Biochemist: The target is an acetyltransferase (GNAT) family protein, with this sequence: MRKPKGNSVRIVRLSTSNDEAIRLLQEYYEAVCVVQRDTPEAIQGIIDDPFSAVWLAYLEEKAVGCVVLRKLASIPFAGECKRLYVQPAARGNGIANNLLEVQEDFARTKGLRWIYLDSYDDLKAAIALYLQRGYVSCARYNDNPQATVFLRKYIGSRS

The starting minibinder is: GPTPEQRRMLAEFRRLAARITRAAREEQTPDRRDQARLAGVHLGEIEENLAGLTRKKLQAYIRFLEEALQ

A model of the two together, with the target as the first chain:
């Protein structure tokens, strides 16, 4: 039995903040119970940073997912993956994996060598995906009080 | 055209890029060569649209090279 081919997924790097991104981020904050939420200025600052980005995933012209890459000031050549989210109804279509792939390609092209993330152990599906994509455990690198899981992935070119 | 501040920040970026290029010639490691290549790529990005770059964007490019020199 052949699996259905994926729906038409379009991933767009934002050039400016919009209502779709704000809505998806609010859904993420509530689903994960995030205490430290991003201000509109912080999101625009990420979009404006040439080493950072925000992506939206569209399924049939509807924004259904997002991910953020933020350049870390504290770790040379490193970005931080944040706010990976896919609406429940759109899950099972490989969208989160596609978002992480695009993020990684962008980071590599910009010269970053590492992507770090924090998570929390109740987010089992996300953690499983990160591990499947080659993330490995690392030491705490930030002061996020909610985080119980710390991962990183080397994305530099082969020697 | 580019403002005097944009021109000064480009000049600072060029000075850092020259230091990275010199380090790459002296150390001859794959990492240093890659850093020199990336400095060139980023220089091209800056020069292509200097007049459209904010101070914050130019600072981000400069900090990236400063990280490479640490």
């Amino acid at each position: 039995m052949r699996k259905p081919k994926g729906n038409s997924v379009r991933i767009v790097r934002l050039s400016t903040s919009n209502d779709e991104a704000i809505r998806l981020l609010q859904e993420y904050y509530e689903a994960v119970c995030v205490v430290q939420r991003d201000t509109p200025e912080a999101i625009q600052g990420i979009i404006d940073d040439p080493f950072s980005a925000v992506w939206l995933a569209y399924l049939e012209e509807k924004a259904v997912g997002c991910v953020v890459l933020r350049k870390l000031a504290s770790i040379p050549f490193a970005g931080e993956c944040k706010r990976l989210y896919v609406q429940p109804a759109a899950r099972g279509n490989g969208i989160a994996n596609n978002l992480l792939e695009v993020q990684e390609d962008f980071a590599r092209t910009k010269g970053l060598r590492w992507i770090y993330l924090d998570s929390y152990d109740d987010l089992k599906a996300a953690i499983a995906l990160y591990l499947q994509r080659g993330y490995v455990s690392c030491a705490r690198y930030n002061d996020n009080p909610q985080a119980t899981v710390f991962l990183r992935k080397y994305i530099g070119s082969r020697s | 055209g580019p403002t005097p501040e944009q021109r000064r920040m480009l000049a600072e970026f060029r000075r850092l890029a020259a230091r990275i290029t010199r380090a790459a010639r002296e150390e001859q490691t794959p990492d240093r060569r890659d850093q020199a290549r990336l400095a060139g790529v980023h220089l091209g990005e800056i020069e292509e649209n200097l007049a459209g770059l904010t101070r914050k964007k130019l600072q981000a490019y400069i900090r990236f090279l400063e990280e490479a020199l640490q």

Structural biologist: Every structure and every verdict on binding here is computed rather than measured.

Biochemist: Binder Glu67 forms a salt bridge with target Lys71, touches Pro76 and hydrogen-bonds to the Phe77 backbone. Would binding suffer with Glu67 to Val?

Structural biologist: No, predicted binding holds about steady, and the parent stays. Valine rests against target Pro76 and Phe77, so nonpolar contact may offset the lost polar bonds.

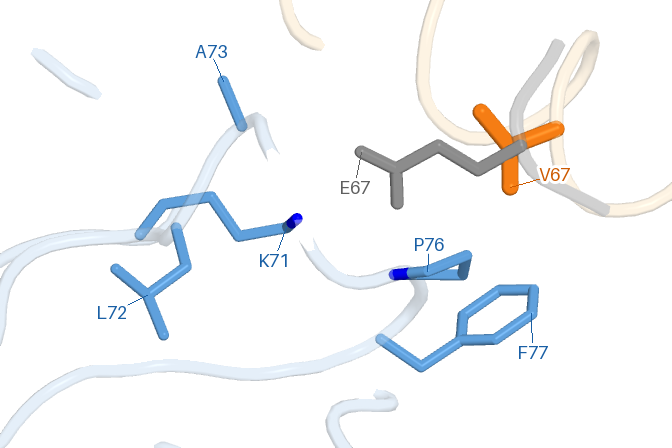
Binder Glu67 to Val, with the old side chain gray, the new one orange, and target residues including Lys71, Pro76 and Phe77 blue. Here and below, any dashes link polar atoms that lie close in one sampled model; some don't hold up in repeat predictions, and the text doesn't count them.

Biochemist: Binder Ala60, in helix 3, sits against target Pro50 and Phe51. Would Ala60 to Val strengthen the grip?

Structural biologist: No, the predicted grip is far weaker, and no reliable bound arrangement emerges. There is probably too little room for a branched side chain.

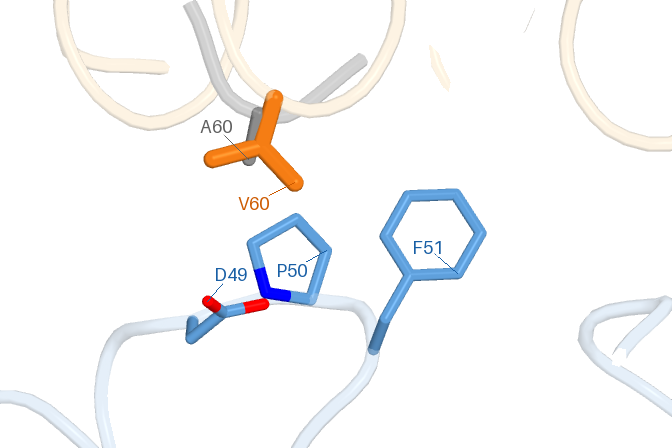
Binder Ala60 to Val, beside target Asp49, Pro50 and Phe51.

Biochemist: Binder Lys57 lies against target Asp48 and Pro50. Does Lys57 to Asp hurt or help?

Structural biologist: It hurts predicted binding badly, leaving the binder's placement uncertain. A negative charge near target Asp48 and Asp49 is plausibly repelled.

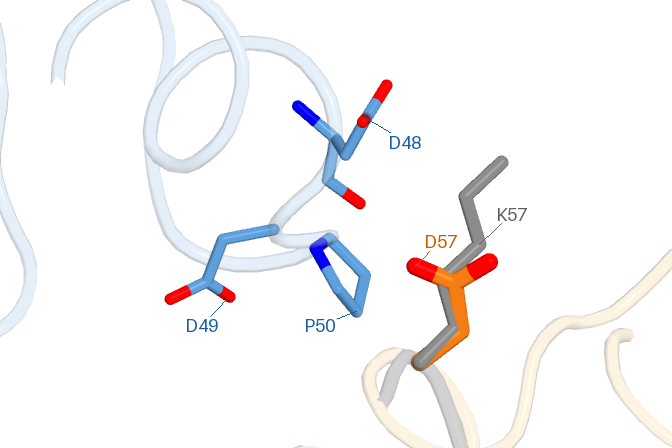
Binder Lys57 to Asp, overlaid on the parent's pose, with target Asp48, Asp49 and Pro50.

Biochemist: In helix 2, binder Asp31 makes a salt bridge with target Arg113. Would Asp31 to Tyr cost any binding?

Structural biologist: No, modelled binding is about the same, so the parent is kept. Tyrosine leans on target Arg113, perhaps compensating for the charge pair, while binder Glu67 loses its hydrogen bond to the target backbone.

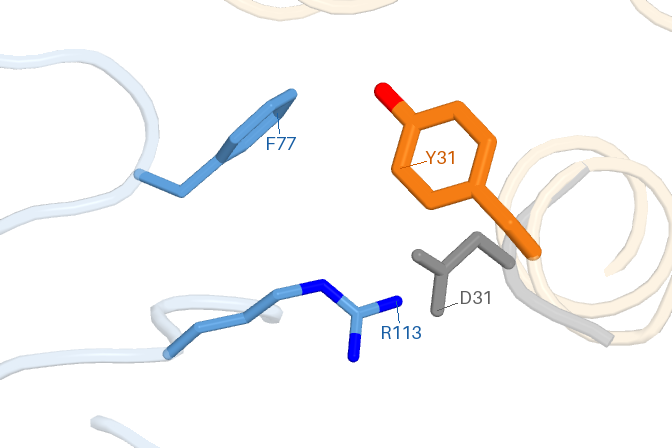
Binder Asp31 to Tyr, with target Phe77 and Arg113.

Biochemist: The parent still has Glu67 contacting target Lys71, Pro76 and Phe77. Would Glu67 to Asp tighten its hold?

Structural biologist: Yes, predicted binding strengthens, and this design becomes the parent. The shorter aspartate keeps contact with target Pro76 but loses the salt bridge and hydrogen bond, so the contacts don't explain the gain.

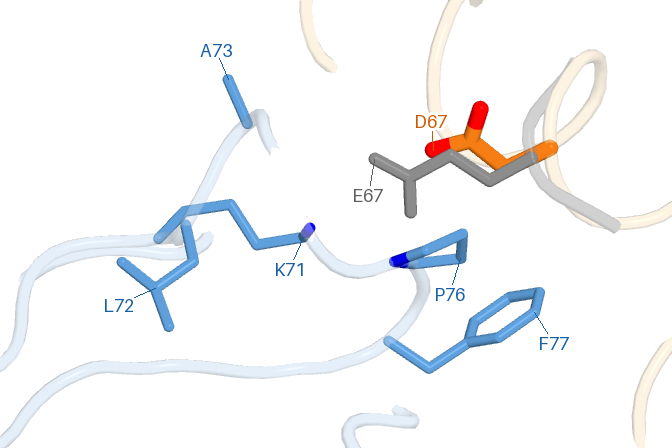
Binder Glu67 to Asp, near target Lys71, Pro76 and Phe77.

Biochemist: With binder Asp67 now on target Pro76, does Asp67 to Ile help or hurt?

Structural biologist: It hurts, in the prediction. Isoleucine reaches both Pro76 and Phe77 on the target, so extra nonpolar contact apparently cannot replace what aspartate offers.

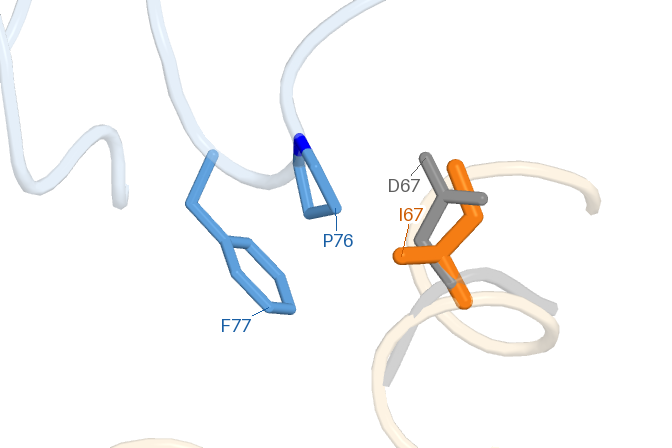
Binder Asp67 to Ile, beside target Pro76 and Phe77.

Biochemist: Binder Tyr61 covers target Pro50 and Phe51. If the mutation is Tyr61 to Glu, does binding suffer?

Structural biologist: Yes, computed binding falls sharply, with no dependable picture of the complex. Those nonpolar target rings probably suit an aromatic neighbor much better than a charged one.

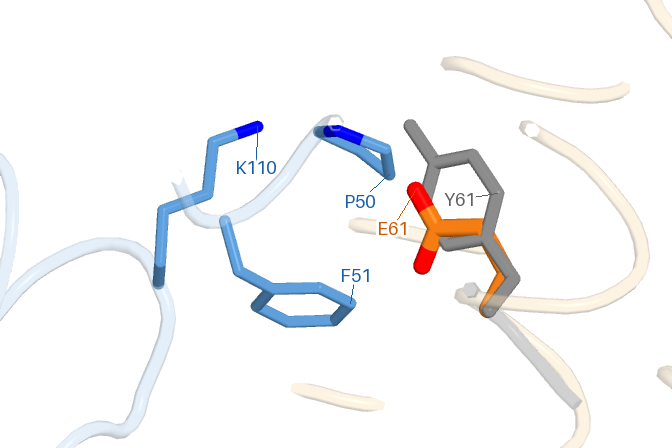
Binder Tyr61 to Glu, with target Pro50, Phe51 and Lys110.

Biochemist: Back at binder Asp67, against target Pro76, would Asp67 to Met improve the grip?

Structural biologist: No, the modelled grip weakens, and aspartate stays. Methionine also touches target Pro76, so the contacts give no clear reason, though a long, flexible chain may cost more to hold still.

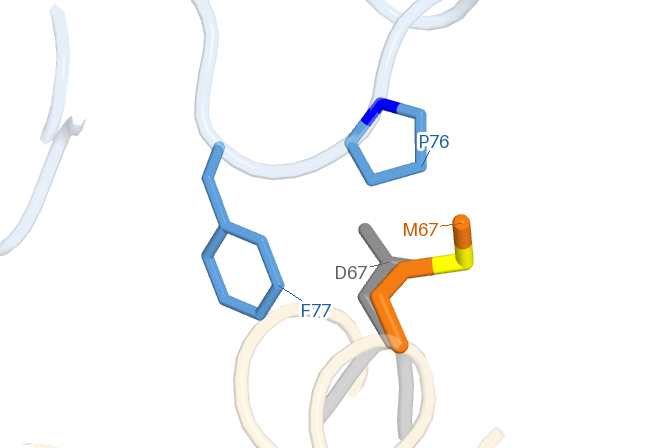
Binder Asp67 to Met, beside target Pro76 and Phe77.

Biochemist: Binder His42 touches target Phe51 and Lys110 and hydrogen-bonds to the latter's backbone. Say whether His42 to Tyr hurts or helps.

Structural biologist: It helps predicted binding and is carried forward. Tyrosine keeps the Phe51 contact and the backbone bond, though it no longer packs against Lys110. Binder Leu38, Glu45 and Lys57 also ease away from target Gly111, Lys110 and Pro50, respectively. The larger ring may fit Phe51 better, but contacts alone don't account for the improvement.

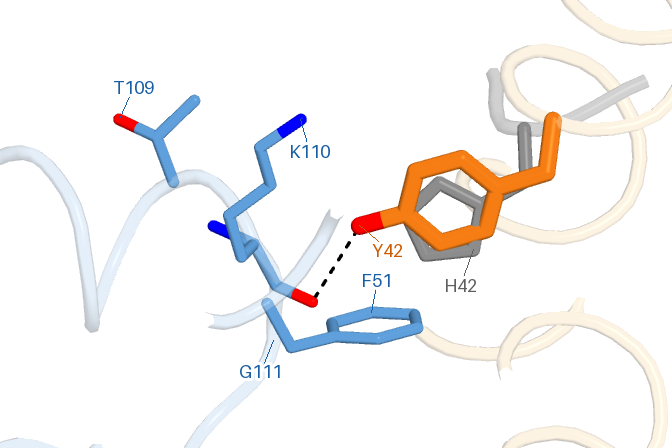
Binder His42 to Tyr, with target Phe51, Thr109, Lys110 and Gly111.

Biochemist: Binder Ala68 meets target Phe77. Would binding suffer with Ala68 to Leu?

Structural biologist: Yes, it is predicted to. Leucine still meets Phe77, but binder Asp31 loses its salt bridge to target Arg113. The added bulk may nudge the binder out of position.

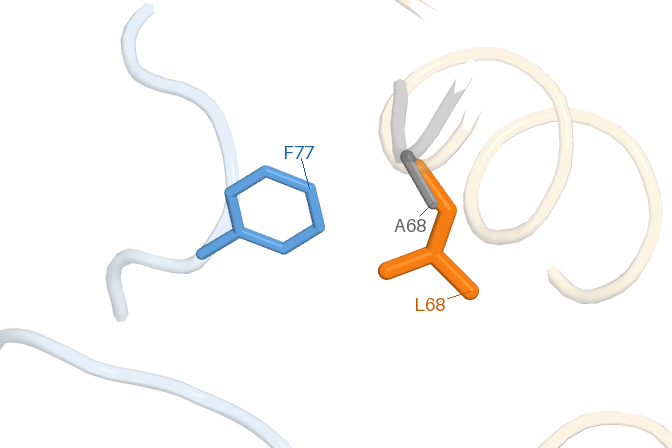
Binder Ala68 to Leu, next to target Phe77.

Biochemist: Binder Leu38 now only grazes target Thr109, Lys110 and Gly111. Would Leu38 to Gln strengthen binding?

Structural biologist: No, expected binding is much weaker, even though glutamine hydrogen-bonds to the target's Thr109 backbone and contacts Gly111. Perhaps taking its amide out of water costs more than that bond repays.

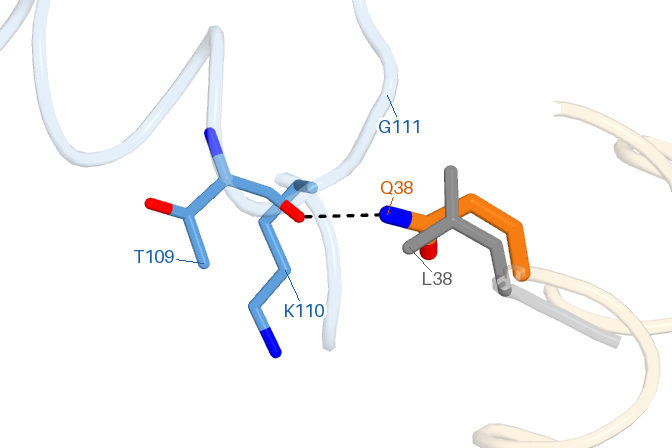
Binder Leu38 to Gln, with target Thr109, Lys110 and Gly111.

Biochemist: Binder Tyr42 engages target Phe51 and the Lys110 backbone. Does Tyr42 to Gly help or hurt?

Structural biologist: It hurts severely in the prediction, and the binder cannot be placed reliably. Glycine removes the side chain behind both interactions and may also loosen helix 2.

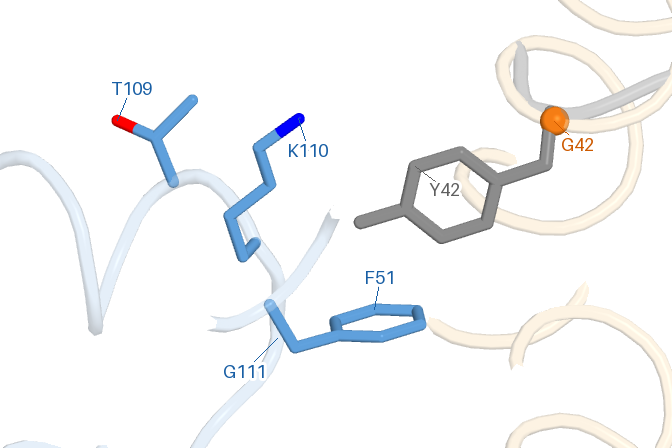
Binder Tyr42 to Gly, overlaid on the parent's pose, near target Phe51 and Lys110.

Biochemist: Binder Asp34 pairs with the charge of target Arg113, and binder Asp67 now touches target Pro76 and Phe77. Would Asp34 to Glu together with Asp67 to Val harm binding?

Structural biologist: Yes, computed binding declines. Glu34 has no lasting target contact, while Val67 keeps both neighbors. Losing either the salt bridge or the favored aspartate at 67 could be responsible, and this design cannot separate them.

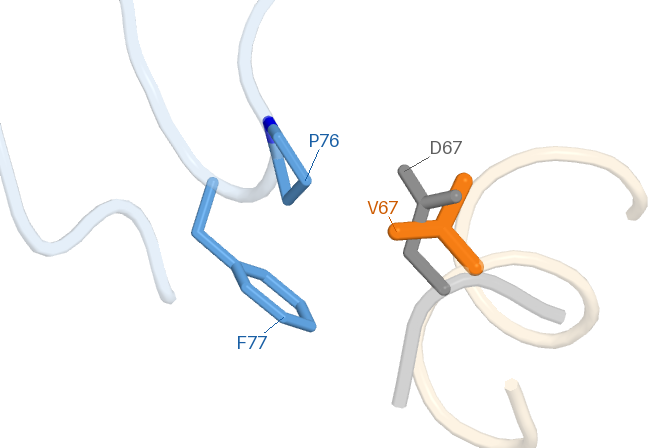
Binder Asp67 to Val, beside target Pro76 and Phe77.

Biochemist: Binder Glu45 has no consistent target partner in this parent. Would Glu45 to Arg firm up the grip?

Structural biologist: No, the predicted grip weakens. Arginine puts a positive charge close to target Lys110, which probably repels it.

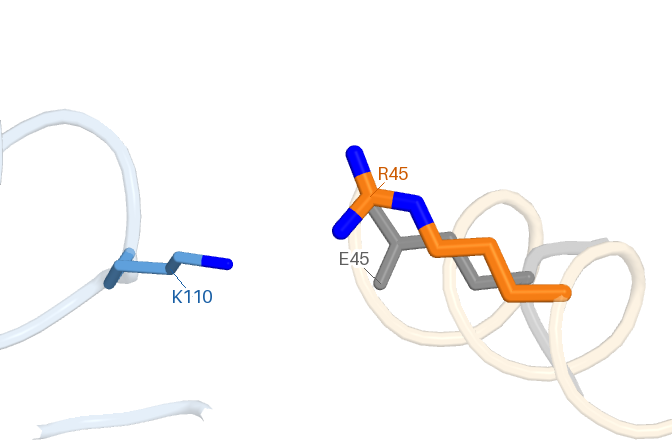
Binder Glu45 to Arg, near target Lys110.

Biochemist: Binder Phe64 nestles among target Phe51, Phe77 and Gly111. Does Phe64 to His hurt or help?

Structural biologist: It greatly hurts modelled binding. Histidine keeps both target phenylalanines but loses Gly111. Binder Leu38 and Glu45 regain target Gly111 and Lys110, while binder Asp31 and Asp67 lose target Arg113 and Pro76. A smaller, more polar ring likely fills this hydrophobic spot poorly.

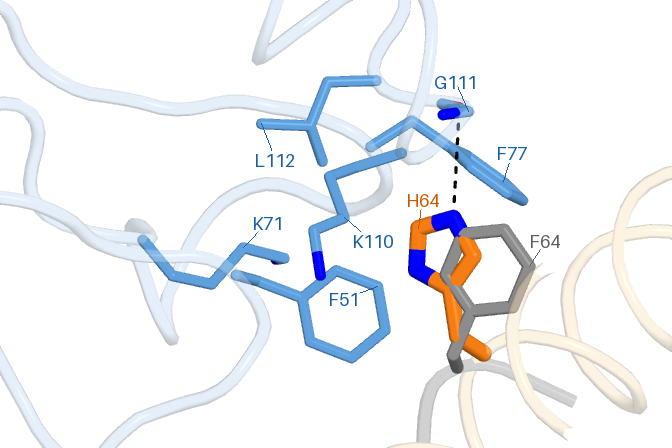
Binder Phe64 to His, among target residues including Phe51, Phe77 and Gly111.

Biochemist: Returning to binder Tyr42, on target Phe51 and the Lys110 backbone, would binding suffer with Tyr42 to Leu?

Structural biologist: Yes, predicted binding drops steeply, and no trustworthy docking emerges. Hydrophobicity alone seems insufficient, since histidine and tyrosine both offer a flat ring and a hydrogen-bonding group, which leucine and glycine lack.

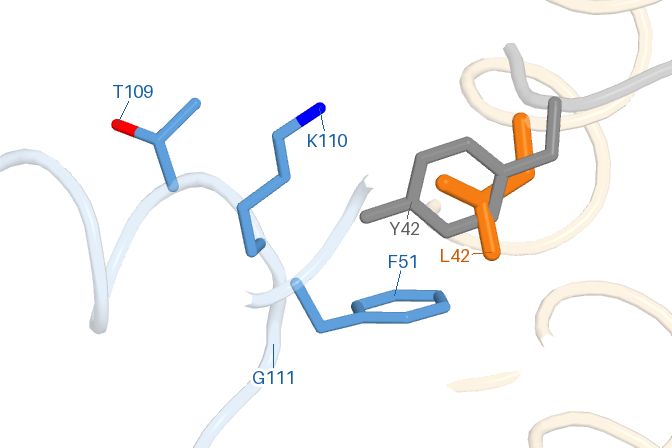
Binder Tyr42 to Leu, with target Phe51, Thr109, Lys110 and Gly111.

Biochemist: Binder Gln35 just brushes target Phe77, and binder Ala60 sits on target Pro50 and Phe51. Would Gln35 to Phe plus Ala60 to Ser strengthen the grip?

Structural biologist: Yes, predicted binding strengthens, and both are kept. Phe35 lies against target Phe77 and Arg113. Ser60 retains alanine's contacts and adds a hydrogen bond to target Asp49, apparently fitting where valine does not. Either mutation, or both, could supply the gain.

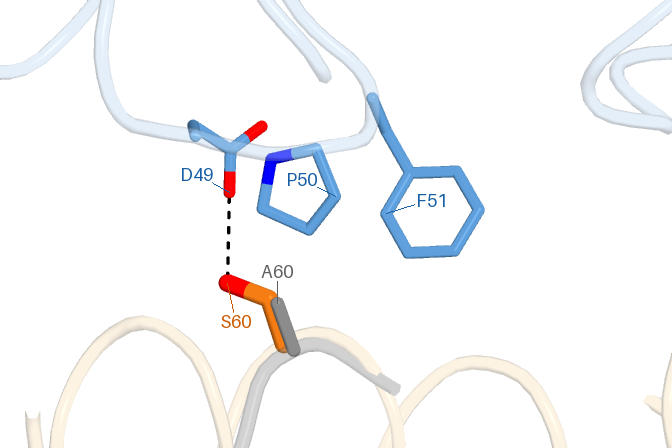
Binder Ala60 to Ser, beside target Asp49, Pro50 and Phe51.

Biochemist: Which design comes out best overall?

Structural biologist: That one, which carries Gln35 to Phe, His42 to Tyr, Ala60 to Ser and Glu67 to Asp. It is predicted to bind far better than the starting design, with a confidently modelled interface.

Its sequence is: GPTPEQRRMLAEFRRLAARITRAAREEQTPDRRDFARLAGVYLGEIEENLAGLTRKKLQSYIRFLEDALQ

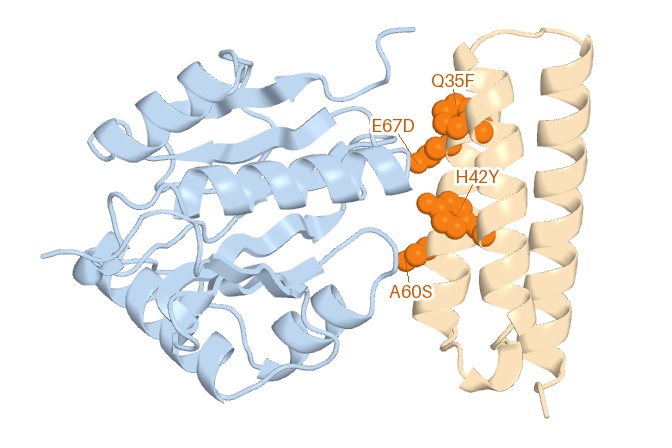
The whole final complex, with the target pale blue, the binder pale orange and side chains that differ from the start as orange spheres.

Biochemist: So what does this target want from a binder?

Structural biologist: The predictions favor an aromatic core against target Pro50, Phe51 and Phe77. It comes from binder Tyr61, Phe64 and a ring at 42, preferably tyrosine, that also hydrogen-bonds to the target's Lys110 backbone. Beside it they favor small side chains, alanine or serine at binder position 60 and alanine at 68, along with leucine at 38. Binder Phe35 and Ser60 are supported only as a pair.

Around that core, they favor binder Lys57 near target Asp48 and a short acid at binder position 67. Binder Asp31 and Asp34 pair with target Arg113, though tyrosine does about as well at 31.

They disfavor like charges facing target Asp48 or Lys110, branched bulk at binder positions 60 and 68, and charged or more polar replacements for binder Leu38, Tyr61 and Phe64. Added contacts alone do not ensure better predicted binding, so each side chain's size and chemistry should suit its surroundings.